Student: What is the target?

Tutor: It is an HK97 gp10 family phage protein from bacteria, possibly just one domain of it.

Student: Here are the sequences.

Target: MAKSRLKIKIEGADDVLRAFDRFDKASRENLRSTVRKNANALRKAIKNRAPVDSGNLRDSIAAKYDKDGLGADVGPTKPKGSHAHLLEFGTVKMPARPFITPSAEEQRPKYLDDVRKAVKGAIP

Starting binder, a 67-residue minibinder: MSLEELEKKAEEKIEELGKKFPKEGEKGKEAYEAVKNVEEPEEEKKKLFEILMFQIELVKKKEEAKQ

Computed backbone of the complex, before any changes:
């Protein structure tokens, strides 16, 4: 794995979100808002779990939004976050201290729930 | 309704939509496949199929109003 990246999704959920948008554009702005909300929540969760002795890593955690606003990658960025994979997965000399994966797992049910609400709220 | 019943009903509604409005049927089928393939618990998938069925009816009414 080249980078610790996480899209805001429930397994295949980016496909679900984009398919709903393509089928009926009434939900589009609600879905964009949902992506922003959940990407920001995930960014904060990852920052909170990042090892305290690694301020550069914590500072590197960002959300990068797709051009259309219907997706985001959330996680460490280079150069300050270059060692994130070593911490997440550990080495022969260092046990794993995962902070990205558990944050994503915690956010997933919230994200799915918000996607449903975004689509439901756009139905007249 | 069971997940299987919701899935079958959604598929039938998409096929019906596609007979009248082929492009909309294709988009509906893409949404159907995305929901069918998402790895989530049964109860969450049921909710997604219910929302999809509401979207199908809305799209159908919008296209019929254009005729």
């Amino acid at each position: 794995m080249a980078k610790s990246r996480l899209k805001i999704k429930i397994e295949g959920a980016d496909d679900v979100l984009r398919a709903f948008d393509r089928f009926d554009k009434a939900s589009r702005e609600n879905l964009r808002s949902t992506v922003r909300k959940n990407a920001n929540a995930l960014r904060k969760a990852i920052k909170n779990r990042a090892p305290v002795d690694s301020g550069n890593l914590r500072d590197s955690i960002a959300a990068k939004y797709d051009k259309d606003g219907l997706g985001a990658d959330v996680g460490p960025t280079k150069p300050k976050g270059s060692h994130a994979h070593l911490l997440e997965f550990g080495t022969v000399k260092m046990p794993a201290r995962p902070f990205i994966t558990p944050s994503a797992e915690e956010q997933r049910p919230k994200y799915l729930d918000d996607v449903r609400k975004a689509v439901k709220g756009a139905i007249p | 309704m069971s997940l299987e019943e919701l899935e079958k009903k959604a598929e039938e509604k998409i096929e019906e939509l596609g007979k009248k409005f082929p492009k909309e049927g294709e988009k509906g089928k893409e949404a159907y496949e995305a929901v069918k393939n998402v790895e989530e618990p049964e109860e969450e998938k049921k909710k997604l199929f219910e929302i999809l069925m509401f979207q199908i009816e809305l799209v159908k009414k919008k296209e019929e109003a254009k005729q």

Where do they meet?

Tutor: Mainly on two helical stretches of the target. One presents V16, A19, F20 and F23, the other L112, R116, V119 and K120, with charged residues around this largely hydrophobic patch. The binder covers it chiefly with its second and third helices. All structures and outcomes here come from computation, not measurement.

Student: How would binding shift if the binder took on E30->T and I51->V?

Tutor: It would probably strengthen. In helix 2, position 30 gives up a salt bridge with target R22 and now only grazes that residue and A19. In helix 3, the smaller valine keeps target V119 and trades K120 for R116. Neither swap can be credited alone, and both carry forward.

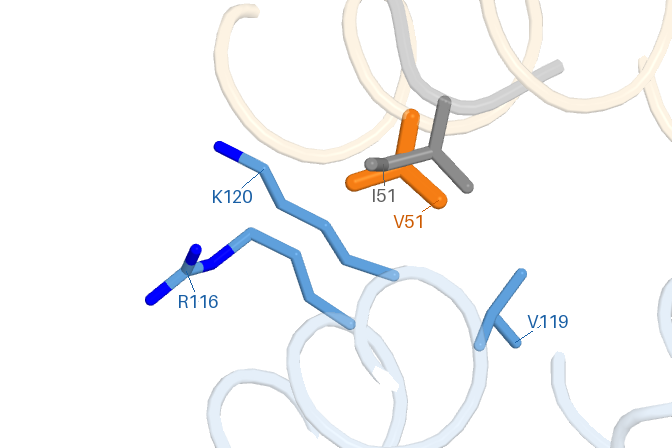
I51->V beside target R116, V119 and K120, with the old side chain gray, the new one orange and target residues blue. Here and below, any dashes link polar atoms that lie close in one sampled model; the text counts only contacts that most of the models share.

Student: Would you expect E39->L to loosen the hold of the best design so far?

Tutor: Yes, the predicted hold loosens sharply, with no reliable bound arrangement. Binder E39 lies in a loop and makes a backbone hydrogen bond to target R108. Leucine has the same backbone atoms, so that contact alone does not explain the loss. We keep glutamate.

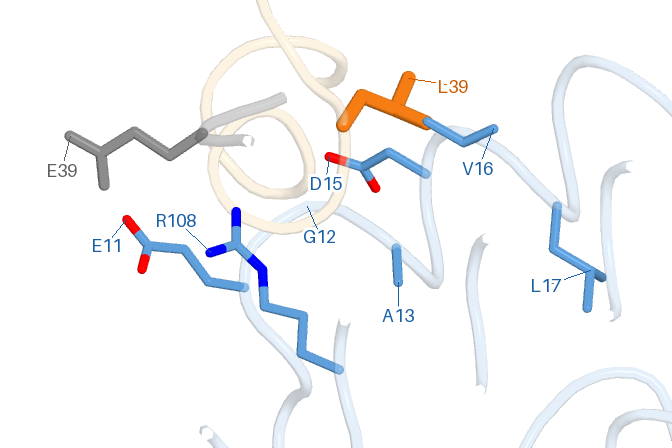
E39->L laid onto the earlier pose, near target D15, V16 and R108.

Student: Does the variant with E26->A and L48->S lose or gain affinity?

Tutor: It loses a great deal of predicted affinity, and its placement becomes uncertain. Binder E26 has no consistent target contact, while L48 in helix 3 brushes target F20, L112 and R116. A small polar serine may leave a gap in those hydrophobic surroundings, but the swaps are not separated. Both are dropped.

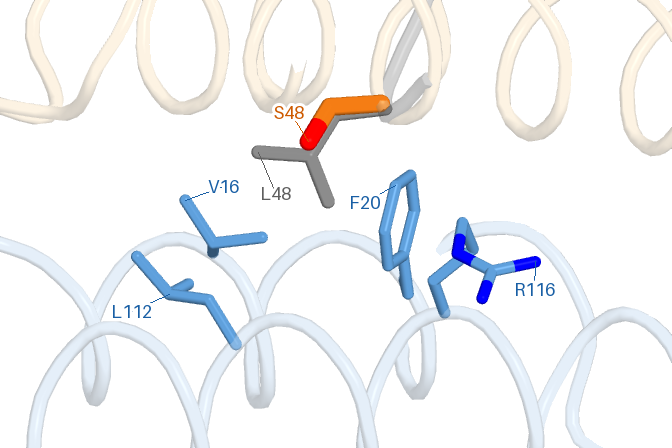
L48->S laid onto the earlier pose, with target V16, F20, L112 and R116.

Student: Gain, loss or no change from V59->A?

Tutor: A predicted loss, so valine stays. Late in helix 3, it rests against target F23 and D24, whereas alanine reaches only F23. Nearby, binder Q55 loses target D24 and binder L58 loses target P124. Alanine may be too short to support this end of the interface.

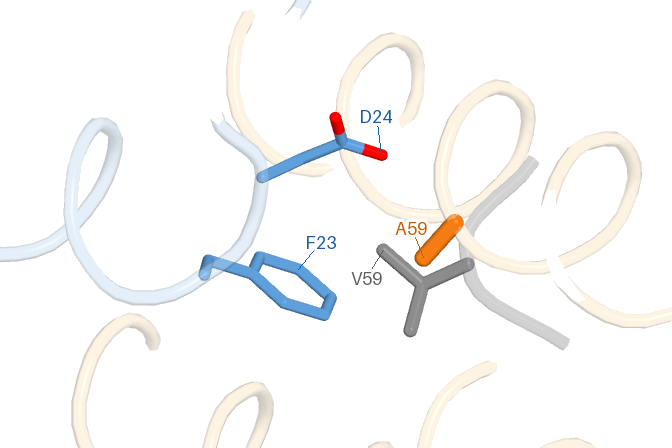
V59->A beside target F23 and D24.

Student: How would binding shift with A34->V and V35->I?

Tutor: It would likely weaken greatly, so neither is kept. In helix 2, V34 adds target A19 to its contacts with D15 and V16, and I35 still meets target F20. However, binder A31 comes away from target A19 and F20. The combined bulk may lift the helix, despite new contacts elsewhere.

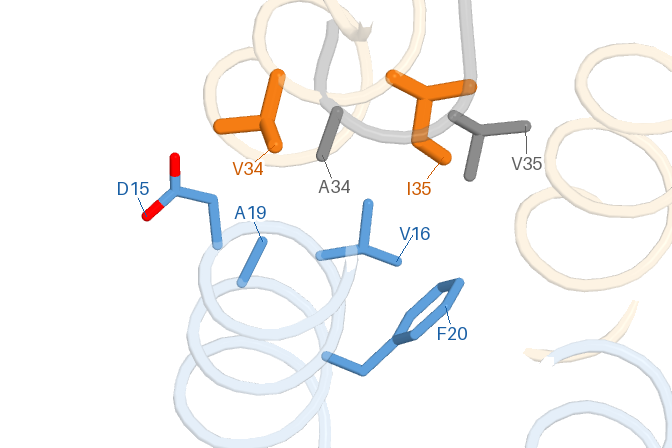
A34->V and V35->I against target D15, V16, A19 and F20.

Student: Would you expect L17->Y to loosen the hold?

Tutor: Yes, it is predicted to loosen, and leucine remains. Both residues reach from helix 1 to target F23, and the visible cost is only binder A34 losing target D15. The contacts explain little, though a rigid ring may fit less easily here.

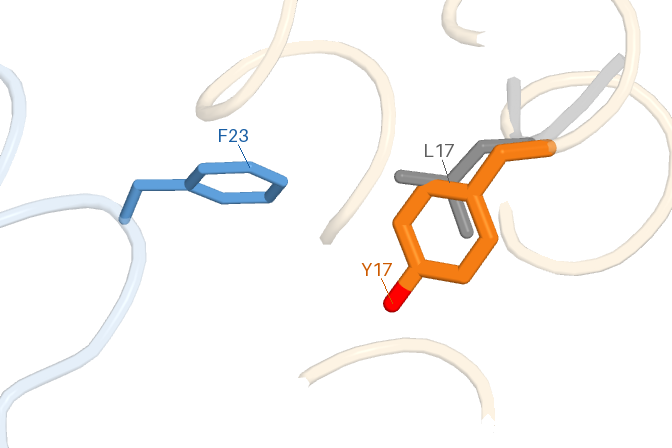
L17->Y next to target F23.

Student: Does the variant with K27->M and A31->E lose or gain affinity?

Tutor: Predicted affinity falls steeply, and no trustworthy complex emerges. In helix 2, K27 lies along target R22 and F23, and A31 sits against target A19 and F20. Burying a glutamate there would plausibly be costly, though the methionine could contribute too. Neither carries forward.

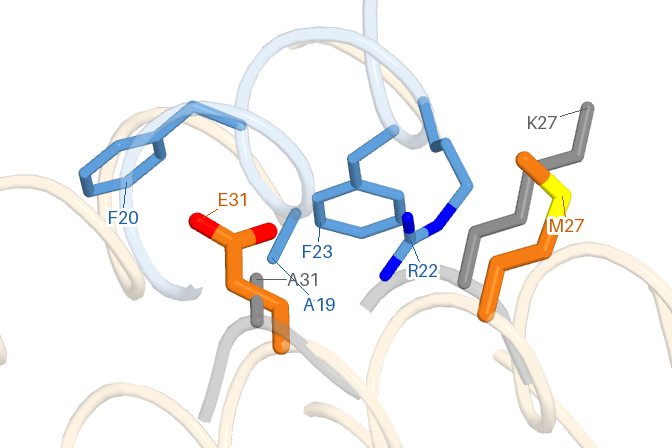
A31->E and K27->M with target A19, F20, R22 and F23.

Student: Gain, loss or no change from V51->Y?

Tutor: A large predicted loss. Binder V51 nestles against target R116 and V119, but with tyrosine the binder has no dependable position. The ring probably needs more room than this spot offers.

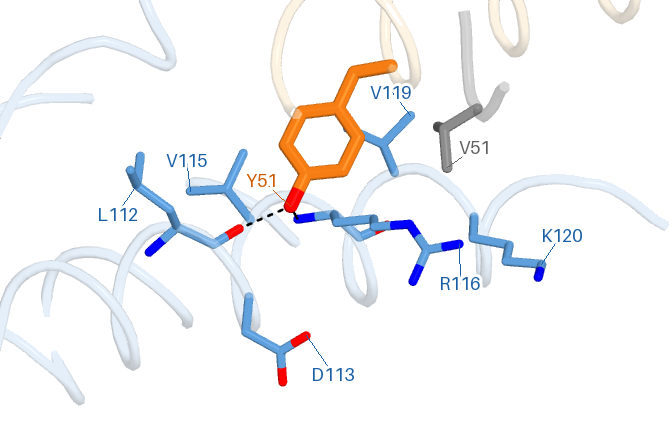
V51->Y among target L112, V115, R116, V119 and K120.

Student: How would binding shift with V51->H?

Tutor: It would likely weaken greatly, again without a settled placement. Histidine is smaller than tyrosine, but still a rigid, polar ring where valine meets target V119 and R116. This position seems to prefer a compact aliphatic side chain, and valine stays.

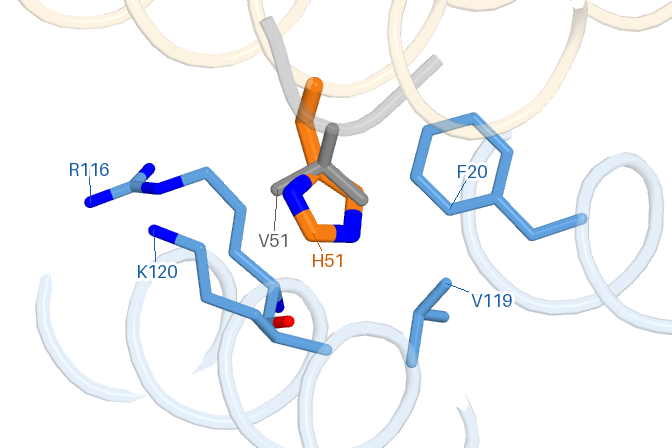
V51->H near target F20, R116, V119 and K120.

Student: Would you expect V59->F to loosen the hold?

Tutor: No, the predicted hold is about the same. Phenylalanine gives up target F23 and only skims D24. Farther away, binder E44 gains target P109 and L112, and binder K47 hydrogen-bonds to the P109 backbone. These changes may offset each other, and valine is retained.

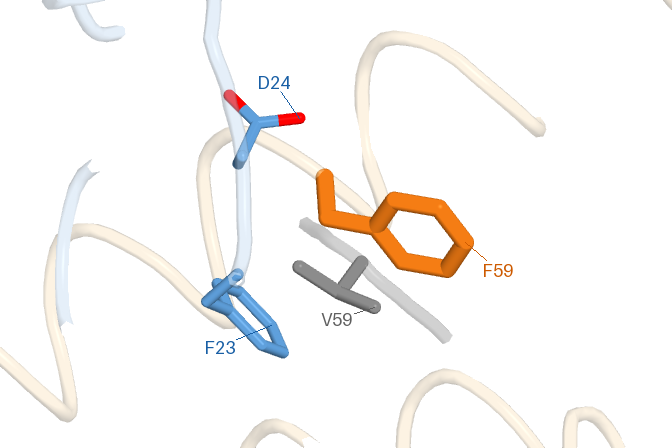
V59->F beside target F23 and D24.

Student: Does the E44->N variant lose or gain affinity?

Tutor: It gains predicted affinity and becomes the best design so far. Early in helix 3, glutamate sits close to target D113, another negative charge. Neutral asparagine settles against target L112 instead. Binder K47 now forms a salt bridge with D113, leans on L112 and hydrogen-bonds to the target's P109 backbone. Removing the repulsion probably lets this region close up.

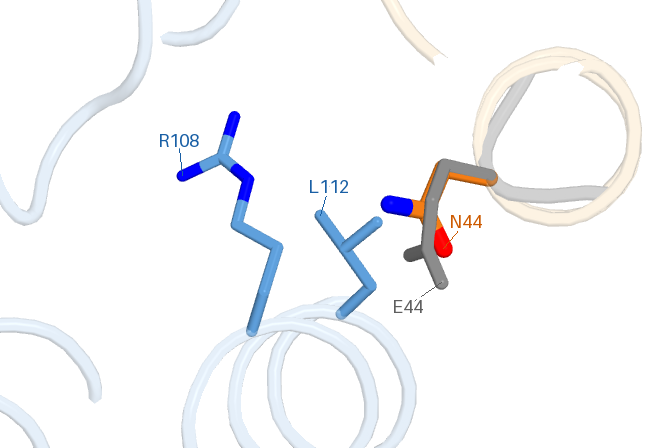
E44->N with the old binder laid onto the new pose, near target R108 and L112.

Student: Gain, loss or no change from G28->W?

Tutor: A large predicted loss, so glycine stays. Glycine in helix 2 scarcely reaches target F23, while tryptophan contacts both F20 and F23. Yet binder L17, A31 and V51 lose target F23, A19 and V119, respectively. The big ring seems to act as a wedge, displacing its neighbors.

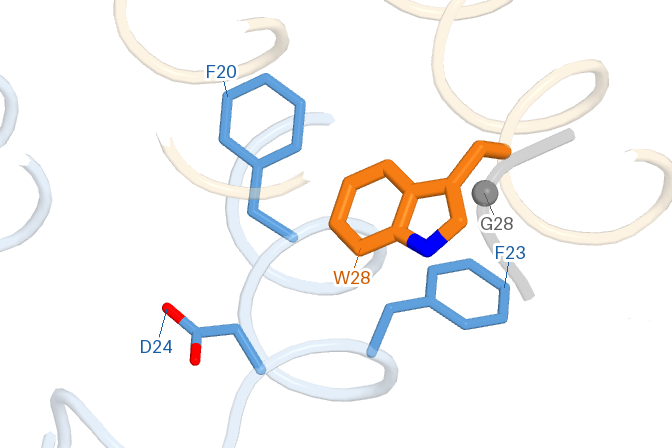
G28->W with target F20, F23 and D24.

Student: How would binding shift with F54->L?

Tutor: It would probably strengthen, and leucine carries forward. Both side chains reach from helix 3 to target K120 and I123. Binder K47 loses its hydrogen bond to target P109, and binder E50 its salt bridge with target R116, so the contacts do not explain the gain. Leucine may simply fit more comfortably.

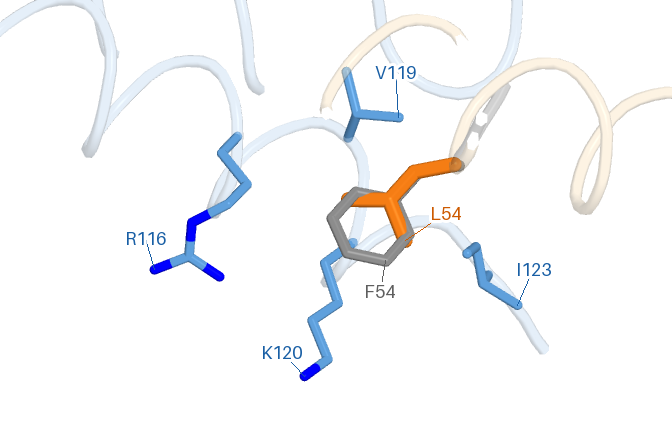
F54->L beside target R116, V119, K120 and I123.

Student: Would you expect going back with N44->E to loosen the hold?

Tutor: Yes, it loosens in the prediction. Glutamate does not keep asparagine's contact with target L112, and binder K47 loses its salt bridge to target D113. That supports the idea that negative charge is unwelcome here, and asparagine stays.

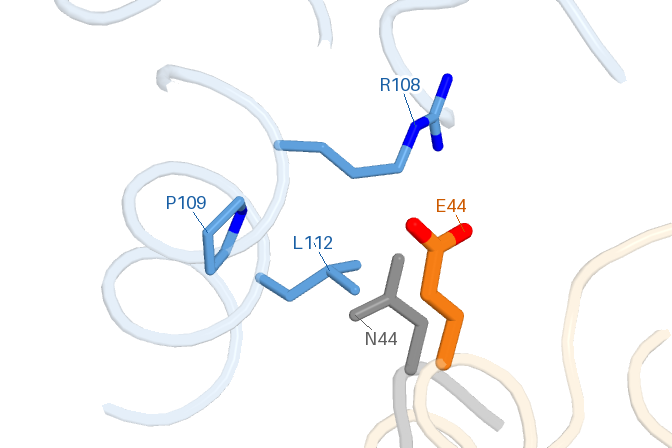
N44->E near target R108, P109 and L112.

Student: Does the L54->I variant lose or gain affinity?

Tutor: It loses predicted affinity, so leucine is kept. Isoleucine holds target K120 but leaves I123 for R116 and V119. Binder E50 regains its salt bridge with R116, while binder L58 loses target A26. Branching closer to the backbone may point the side chain less suitably.

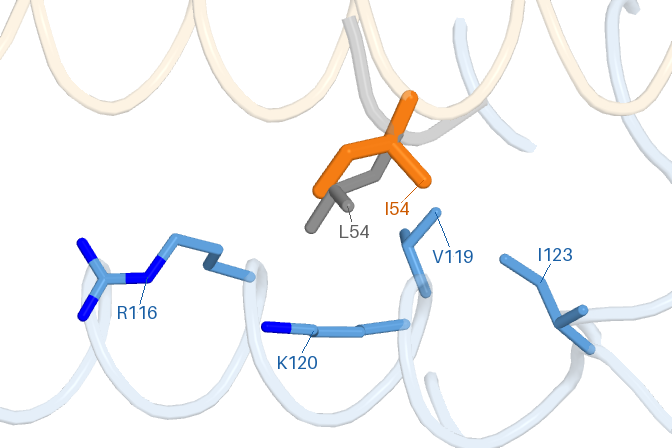
L54->I among target R116, V119, K120 and I123.

Student: Gain, loss or no change from L17->F with E40->D?

Tutor: A large predicted loss, with no convincing bound structure. Binder L17 touches target F23, and E40 in the loop forms a salt bridge with target R108. A ring may crowd the first spot, and the shorter aspartate may not reach at the second. Either could be responsible, and both are dropped.

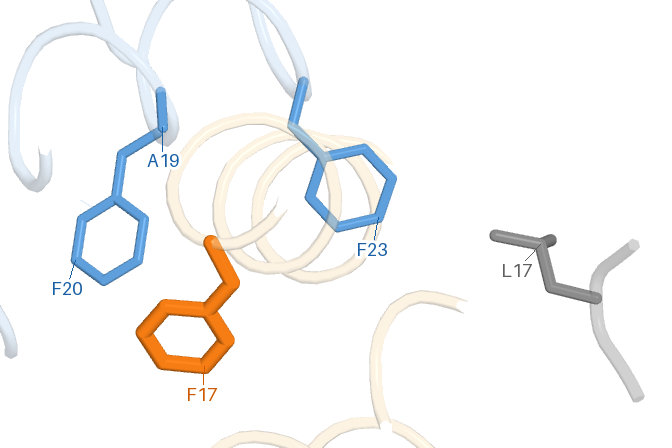
L17->F laid onto the earlier pose, with target A19, F20 and F23.

Student: Which design comes out best overall?

Tutor: The one carrying E30->T, E44->N, I51->V and F54->L. Its interface is modelled with confidence, and its predicted binding is far better than at the start.

Final binder: MSLEELEKKAEEKIEELGKKFPKEGEKGKTAYEAVKNVEEPEENKKKLFEVLMLQIELVKKKEEAKQ

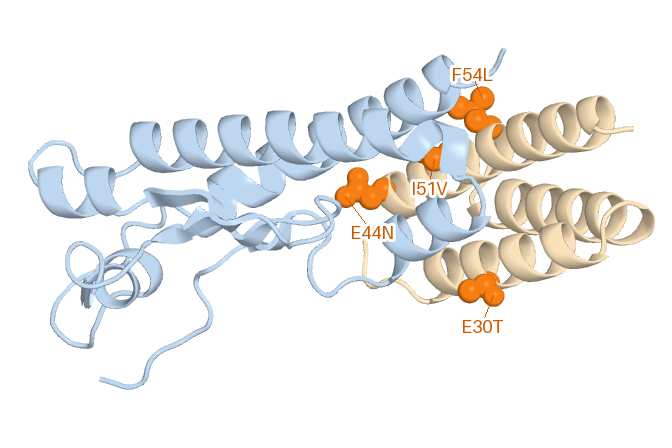
The final complex, with the target pale blue, the binder pale orange and side chains changed from the start as orange spheres.

Student: What does this target want from a binder?

Tutor: The predictions favor a snug, mostly aliphatic surface around target F20 and F23, supplied by binder L17, A31, V35, L48, V51, L52, I56 and V59. Binder Q55 joins in with a hydrogen bond to the F20 backbone. They favor small residues at binder positions 28 and 51, and probably at 31 and 34, which change only in paired swaps. Leucine at 54 suits target K120 and I123.

At the rim, they favor neutral asparagine at binder position 44 and keeping E39, with binder K47 paired to target D113 and binder E40 to target R108. They disfavor negative charge near target D113, trimming position 59 to alanine, and rings at 17, 28 or 51. A bigger side chain can touch more of the target and still give weaker predicted binding.